A methionine sits on one helix of our target, a DUF2019 domain-containing protein from Bacillales, amid a site that mixes aromatic and charged side chains. The starting design, a 66-residue minibinder, lays two helices against it.

Target sequence: MEINNLVENCIKSAIEFGVATYEAGESARKRNHLYDKNFKNFKTLKSLGSKGIDELEKLLEHSSDYVKYSAATHLLSVKEEKAKMVLNRLVSKPKGFGFNVDMLIIEWDQGNLREYLG

Starting binder: MSEEDLEKELQRAFEQAFNFIMKAYEYLDKKEGGKSSKARDEKYEKTMKKLEKMIKEELEKEKKKK

Predicted starting complex, target first:
Amino acid sequence: MEINNLVENCIKSAIEFGVATYEAGESARKRNHLYDKNFKNFKTLKSLGSKGIDELEKLLEHSSDYVKYSAATHLLSVKEEKAKMVLNRLVSKPKGFGFNVDMLIIEWDQGNLREYLG
Amino acid sequence: MSEEDLEKELQRAFEQAFNFIMKAYEYLDKKEGGKSSKARDEKYEKTMKKLEKMIKEELEKEKKKK
């Protein structure tokens, strides 16, 4: 599998999930399906080791807040300070998106997500 | 935006936060052979109560903005 194709899949799935959840108001079933697809894509990219982590760090600078969010989420276990810097800038975003960013940070700080996001 | 539209947006955000937490707990349950712990259940209940409270407070703020 080409790493560039996986990165493109991550970008696409992050935007699809974010739009479906925070803009289009898609059904809970579809939002959950897109969540799982996106989670798998980012986990797969991360599983490539240092090359995958380097690509995740580049995605922290993507123009889409949804891409930034997913990249930061999966970097928390390995680049905590950098991931949190991005997440903290996203907390102020409107509607339910900023609320979910804040919840992610809270749950991470409480130690509840170490196994799930490790 | 109407109050009903805001409530629907907040409801979706709550549902996504809930789903995220449930996914994390399901992952932990699988690692422990399906066994949950009392401490984890209590954290879950606290988190759900906090989310419900945050939703109510946001709706109250919107009602006071006339």

All structures and binding effects here are computed estimates that await experimental confirmation. Each candidate adds mutations to the working design, our best binder so far.

## Candidate 1

Q: Is the Glu9Ile, Gln16Lys, Phe20Tyr variant likely to gain or lose affinity?

A: It is predicted to lose affinity. Originally, these first-helix residues pair with target Lys95, lie against target Phe17 and Thr21, and nestle among target Tyr35, Leu104 and Leu113, respectively. The candidate cannot be placed reliably, so its new contacts are unknown.

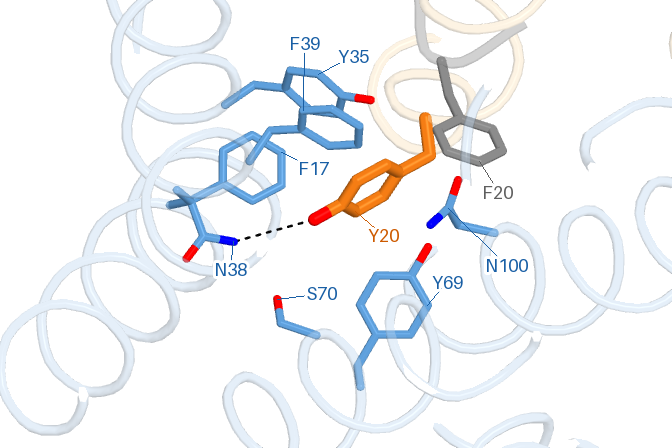
Phe20Tyr near target Phe17, Tyr35 and Asn100, with the old side chain gray, the new one orange and target residues blue. The close-ups each come from a single predicted structure, whose polar contacts are dashed; the text counts only contacts that most of the models share.

## Candidate 2

Q: In the model, do Tyr27Ala and Thr47Asn tighten or loosen the complex?

A: They tighten the modelled complex, and both enter the working design. Alanine still meets target Glu115 and Tyr116, so the ring seems dispensable. On the second helix, binder position 47 trades a hydrogen bond to target Glu107 for a graze of Asn112. These contacts do not readily explain the gain.

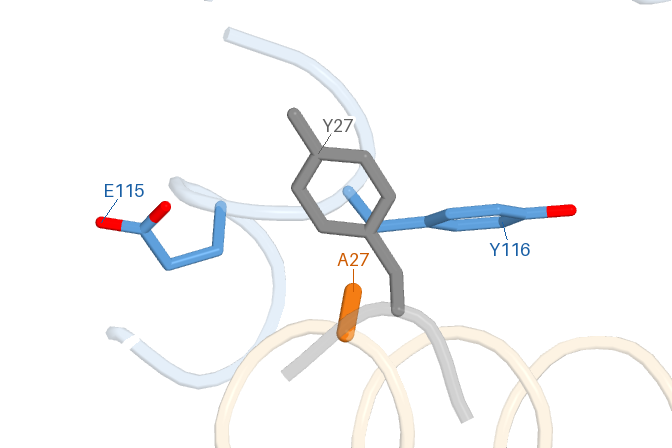
Tyr27Ala beside target Glu115 and Tyr116.

## Candidate 3

Q: Would you keep or drop Glu9Arg, Leu10Ile and Ala13Ile?

A: Drop them; predicted binding suffers badly. Binder Glu9 and Leu10 contact target Lys95, while binder Ala13 lies against target Gly96. No dependable structure emerges for the candidate, but charge repulsion at 9 and crowding at 13 are plausible.

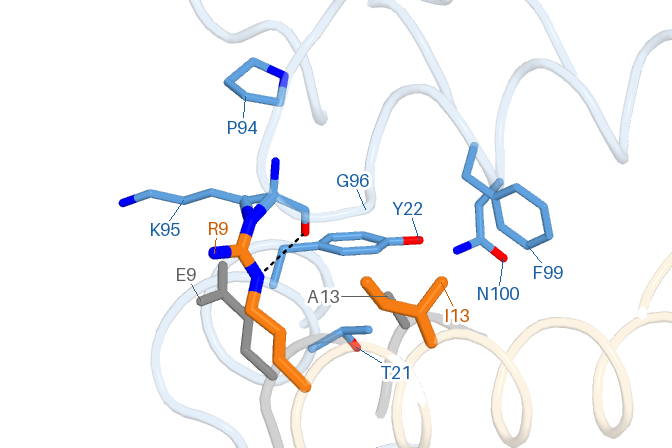
Ala13Ile and Glu9Arg near target Tyr22, Lys95 and Gly96.

## Candidate 4

Q: Is Ala24Gly with Tyr25Phe worth synthesizing for tighter binding?

A: No, it is expected to bind worse. Glycine loses the methyl group that rests on target Tyr116, and phenylalanine loses the hydrogen bonds to target Glu107 and Asn112. Either loss could matter, as could glycine's tendency to weaken helices.

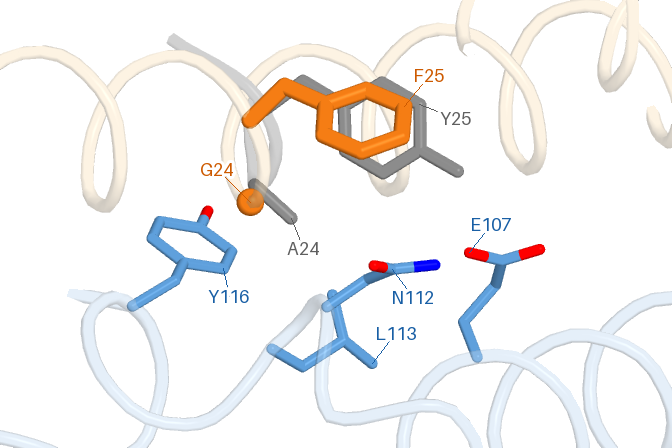
Tyr25Phe and Ala24Gly with target Glu107, Asn112 and Tyr116.

## Candidate 5

Q: Should affinity rise or fall with Ala17Phe, Lys31Ala and Leu51Phe?

A: Predicted affinity rises, and we carry all three forward. Binder position 17, formerly against target Phe99 and Asn100, now reaches Met103 and Glu107. Position 51 goes from grazing target Met103 to covering it and Phe99, while 31 stays against target Glu115. Fuller burial of nonpolar surface may explain the gain.

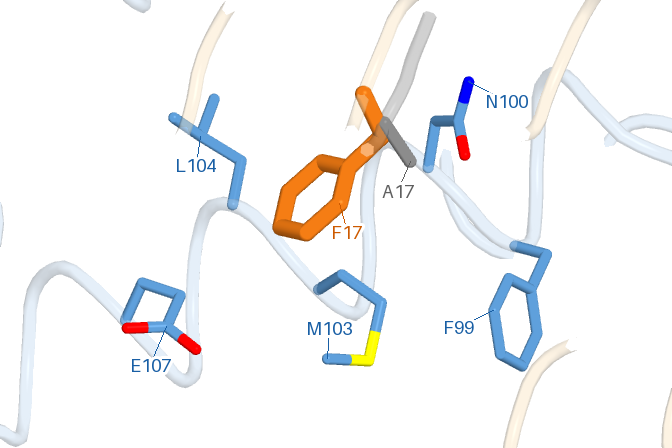
Ala17Phe with target Asn100, Met103 and Glu107.

## Candidate 6

Q: Do Asn19Tyr and Leu28Ala tighten or loosen the modelled complex?

A: They tighten it in the model and join the working design. Where asparagine only brushes the target, tyrosine lies along its Asn32, Tyr35 and Asp36, hydrogen bonding to the aspartate. That may outweigh the packing against target Asn112 and Arg114 given up at binder position 28.

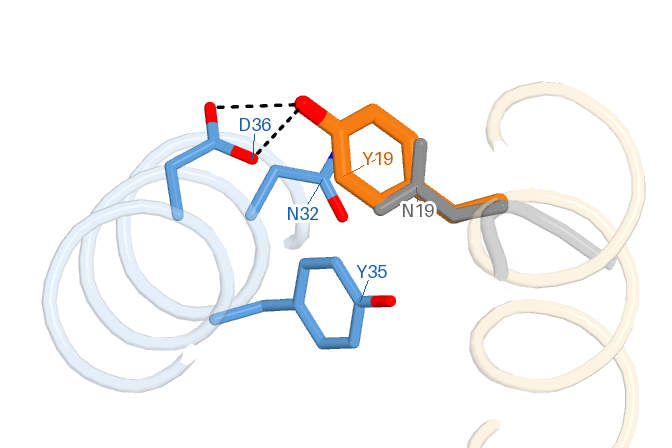
Asn19Tyr with target Asn32, Tyr35 and Asp36.

## Candidate 7

Q: Do we keep Ser37Glu, Lys50Arg and Lys66Gln, or drop them?

A: Drop them; computed binding is far weaker. Binder Lys50 lies across target Met103 and Ile106, whereas arginine forms a salt bridge with target Glu107 instead. The other two mutations sit in loops with no lasting target contact, so suspicion falls on position 50.

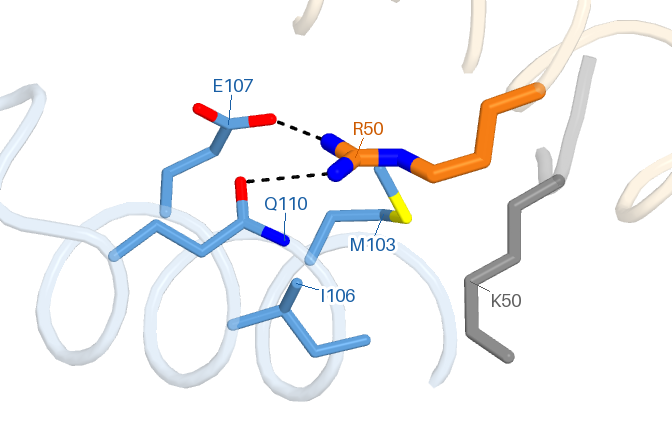
Lys50Arg with target Met103, Ile106 and Glu107.

## Candidate 8

Q: If we want tighter binding, is Leu10Val, Arg12Pro, Ile55Ala worth making?

A: No, it is predicted to bind much worse. Valine no longer reaches target Phe99, which binder position 55 only skims either way. Proline forfeits arginine's hydrogen bond to the backbone of target Thr21, and probably strains the first helix too.

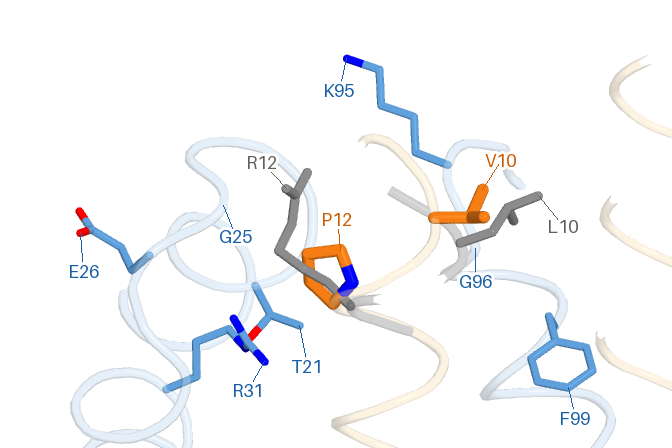
Arg12Pro and Leu10Val near target Thr21, Arg31, Lys95 and Phe99.

## Candidate 9

Q: Are Glu32Asn and Lys43Arg likely to raise or lower affinity?

A: They lower predicted affinity. Binder position 43 swaps a hydrogen bond to the backbone of target Gln110 for one to Asn112, and position 32 holds no stable contact before or after. Hydrogen bonds lost elsewhere, from binder Glu9, Arg12 and Tyr25, may contribute.

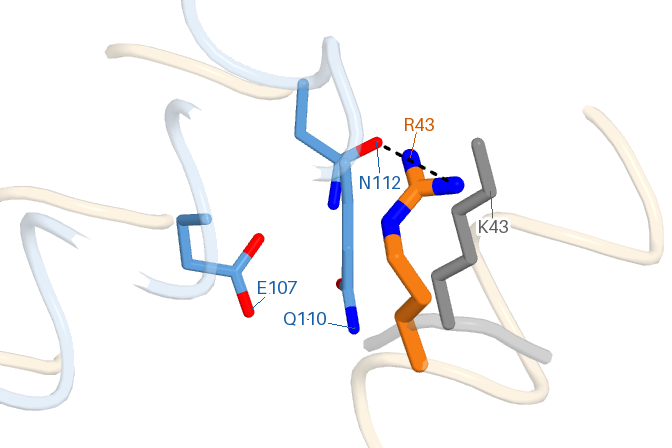
Lys43Arg with target Gln110 and Asn112.

## Candidate 10

Q: Does the computed complex tighten or loosen with Phe20Asn and Ile21Val?

A: The computed complex loosens greatly. Phenylalanine contacts target Tyr35, Leu104, Leu113 and Tyr116; small, polar asparagine retains only Tyr35. Valine, like isoleucine, meets target Glu107, so the vacated hydrophobic pocket is the likelier cause.

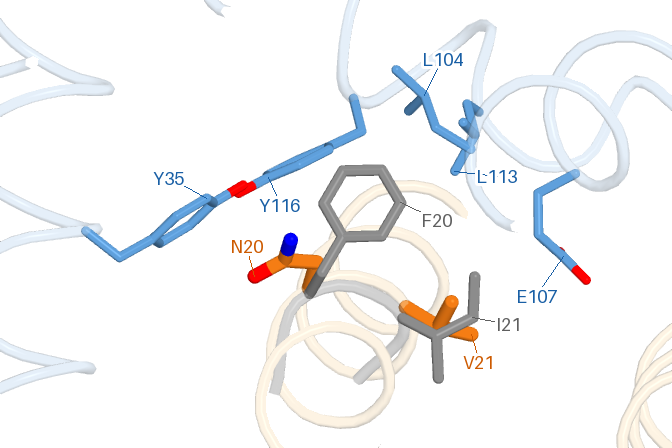
Phe20Asn and Ile21Val among target Tyr35, Leu104, Glu107, Leu113 and Tyr116.

## Candidate 11

Q: Would you keep or drop Glu42Ile with Phe51Leu?

A: Either way; predicted binding hardly shifts, and the working design stands. Binder position 42 makes no steady contact. Leucine keeps target Met103 but lets go of Phe99 and Asn100, while binder Ile55 settles against that phenylalanine, perhaps compensating.

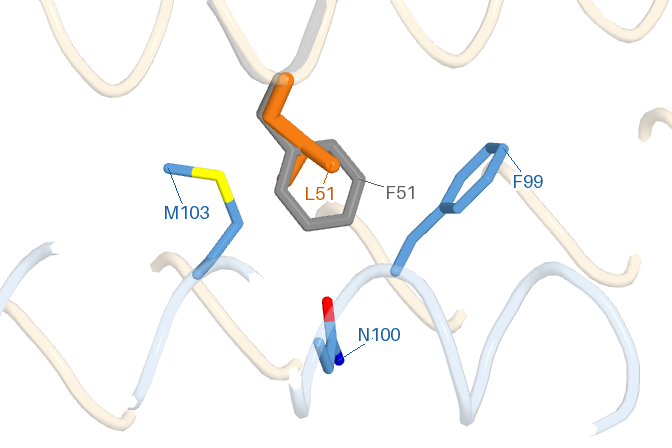
Phe51Leu with target Phe99, Asn100 and Met103.

## Candidate 12

Q: Does Lys46Glu with Lys50Arg merit synthesis as a tighter binder?

A: No, expected binding is far worse. Arginine lies on target Met103 and Ile106 as lysine does, and binder position 46 has no persistent contact. Binder Arg12 loses its hydrogen bond to target Thr21, but the contacts hardly explain so large a fall.

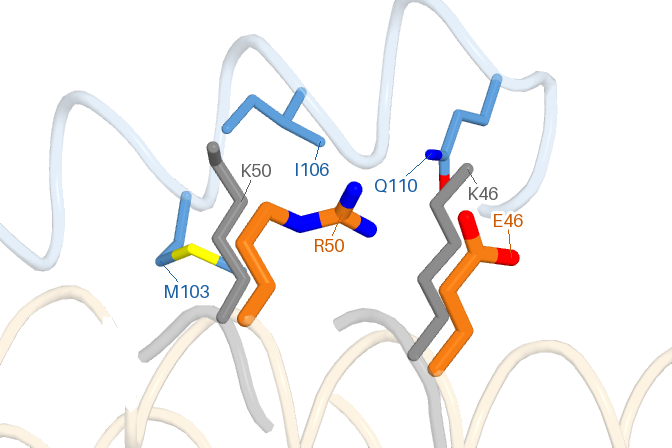
Lys50Arg and Lys46Glu with target Met103, Ile106 and Gln110.

## Candidate 13

Q: Is affinity likely to be gained or lost with Glu9Asn, Lys50Arg and Phe51Leu?

A: A large loss is predicted. Asparagine drops glutamate's hydrogen bond to the backbone of target Gly96, arginine only skims target Met103 and Ile106, and leucine loses target Asn100. Since candidate 11 tolerates Phe51Leu, the other two mutations look more suspect.

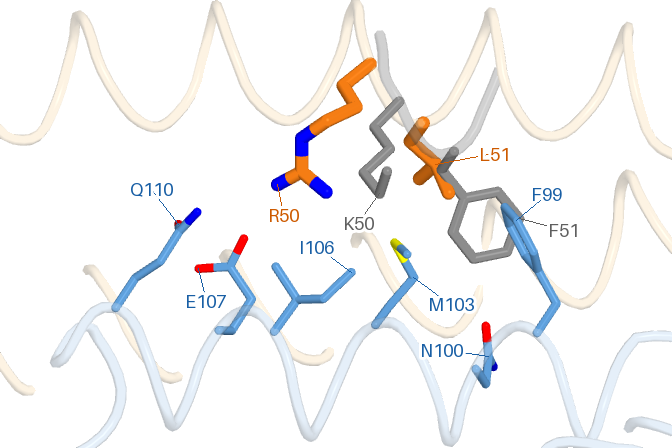
Phe51Leu and Lys50Arg with target Phe99, Met103 and Ile106.

## Candidate 14

Q: In the model, does Lys43Arg plus Lys50Arg tighten or loosen the complex?

A: The modelled complex loosens sharply. Binder position 43 again moves from target Gln110 to Asn112, and position 50 leaves target Met103 and Ile106 to pair with Glu107. Notice that a new salt bridge need not mean a better design.

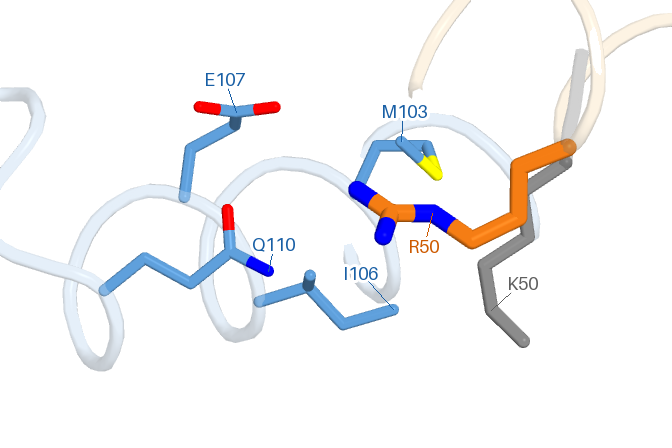
Lys50Arg near target Met103, Ile106, Glu107 and Gln110.

## Candidate 15

Q: Should Ala13Tyr and Phe17Ile stay or go?

A: They go; predicted binding suffers. Tyrosine adds contact with target Tyr22 and Lys95 but loses alanine's backbone hydrogen bond to target Asn100. Isoleucine holds target Met103 without reaching Glu107. The first helix may fit best with a small residue at 13 and a large one at 17.

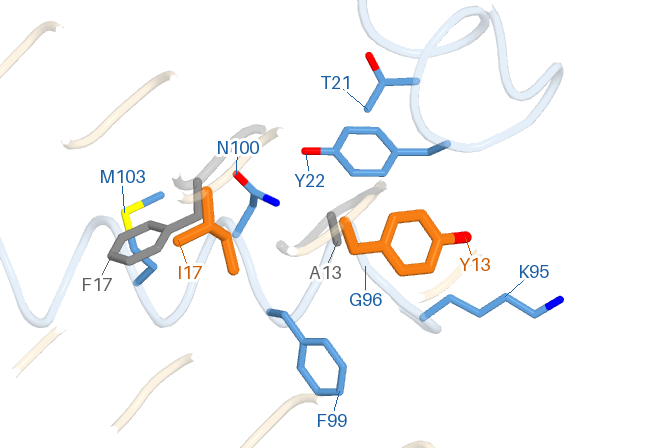
Ala13Tyr and Phe17Ile with target Tyr22, Gly96, Asn100 and Met103.

## Candidate 16

Q: Would you synthesize Tyr19Asn, Ile21Val, Ala28Val for tighter binding?

A: No, it is computed to bind far worse. Asparagine gives up the hydrogen bond to target Asp36 and most contact with Asn32 and Tyr35. The valines at 21 and 28 meet target Glu107 and Glu115, respectively. This mirrors candidate 6 and suggests that binder Tyr19 matters.

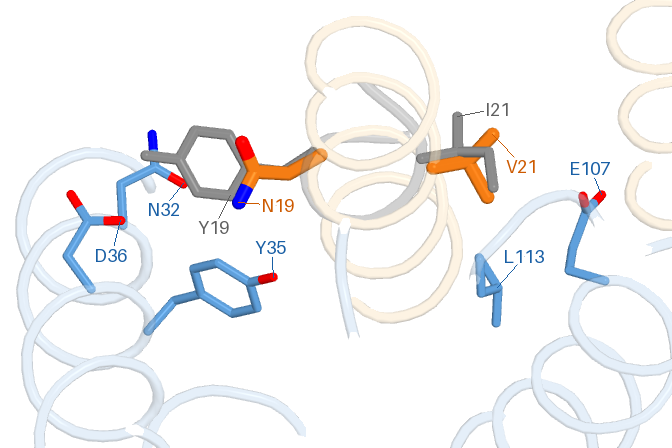
Tyr19Asn and Ile21Val with target Asn32, Tyr35, Asp36 and Glu107.

## Candidate 17

Q: Would Lys8Glu with Lys50Arg gain or lose affinity?

A: Predicted affinity falls steeply. Binder position 8 has no regular target partner, and arginine preserves the contacts with target Met103 and Ile106. Binder Leu10, Arg12 and Tyr25 lose contacts elsewhere, but nothing at the mutated positions clearly explains the result.

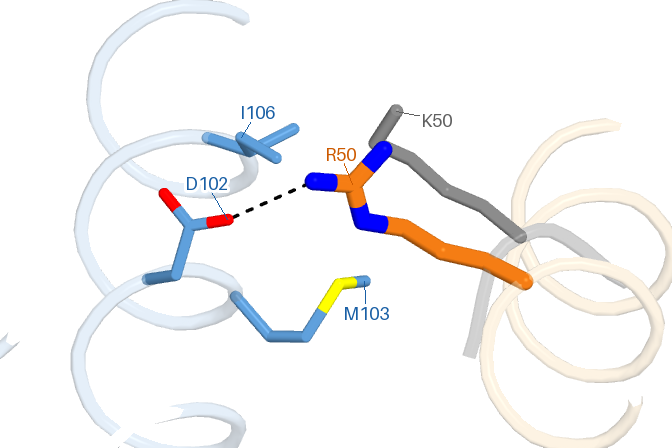
Lys50Arg with target Asp102, Met103 and Ile106.

## Candidate 18

Q: Keep or drop Glu9Asp, Phe17Val and Lys23Met?

A: Drop them; modelled binding suffers greatly. The shorter aspartate loses the hydrogen bond to target Gly96, and valine keeps target Met103 but not Glu107. Methionine still touches target Tyr116 but cannot replace lysine's salt bridge to Asp36. We cannot separate these costs.

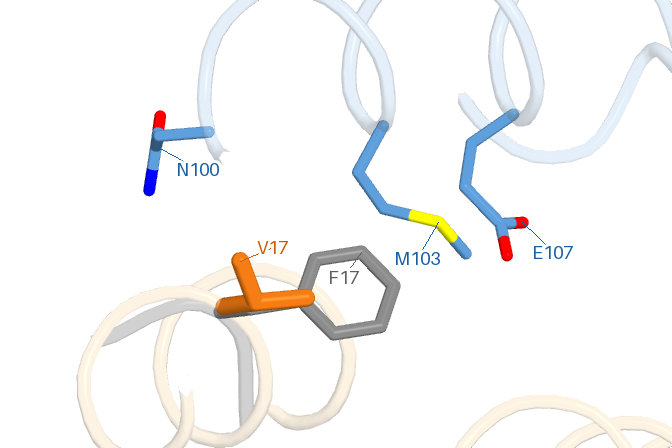
Phe17Val with target Asn100, Met103 and Glu107.

## What this target wants

The best design is candidate 6, predicted to bind far better than the start. It carries Ala17Phe, Asn19Tyr, Tyr27Ala, Leu28Ala, Lys31Ala, Thr47Asn and Leu51Phe.

Final binder: MSEEDLEKELQRAFEQFFYFIMKAYEAADKAEGGKSSKARDEKYEKNMKKFEKMIKEELEKEKKKK

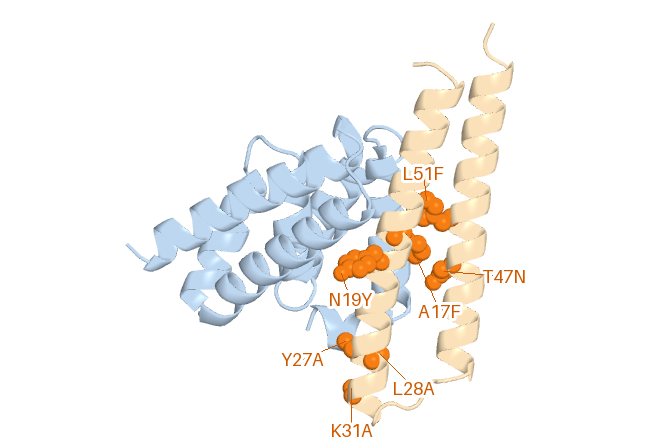
The whole final complex, with the target pale blue, the binder pale orange and side chains that differ from the start as orange spheres.

Because mutations always come in groups here, each position's role is an inference. The predictions favor aromatic residues along the binder's first helix: Phe17 over target Met103, Phe20 in the pocket of target Tyr35, Leu104, Leu113 and Tyr116, Tyr19 bonding to target Asp36, and Tyr25 bonding to target Glu107 and Asn112. Around these, they favor alanine at binder positions 13 and 24 and the long, charged Glu9, Arg12 and Lys23. Alanine suffices at 27, 28 and 31.

On the binder's second helix, they favor lysine at 43, lysine at 50 across target Met103 and Ile106, and a hydrophobic residue at 51, either phenylalanine or leucine. They argue against proline or glycine in the first helix, bulk at 13, and smaller side chains at 17, 19 or 20. Their most consistent warning concerns arginine at 50: whatever contacts it makes, every candidate carrying it is predicted to bind far worse.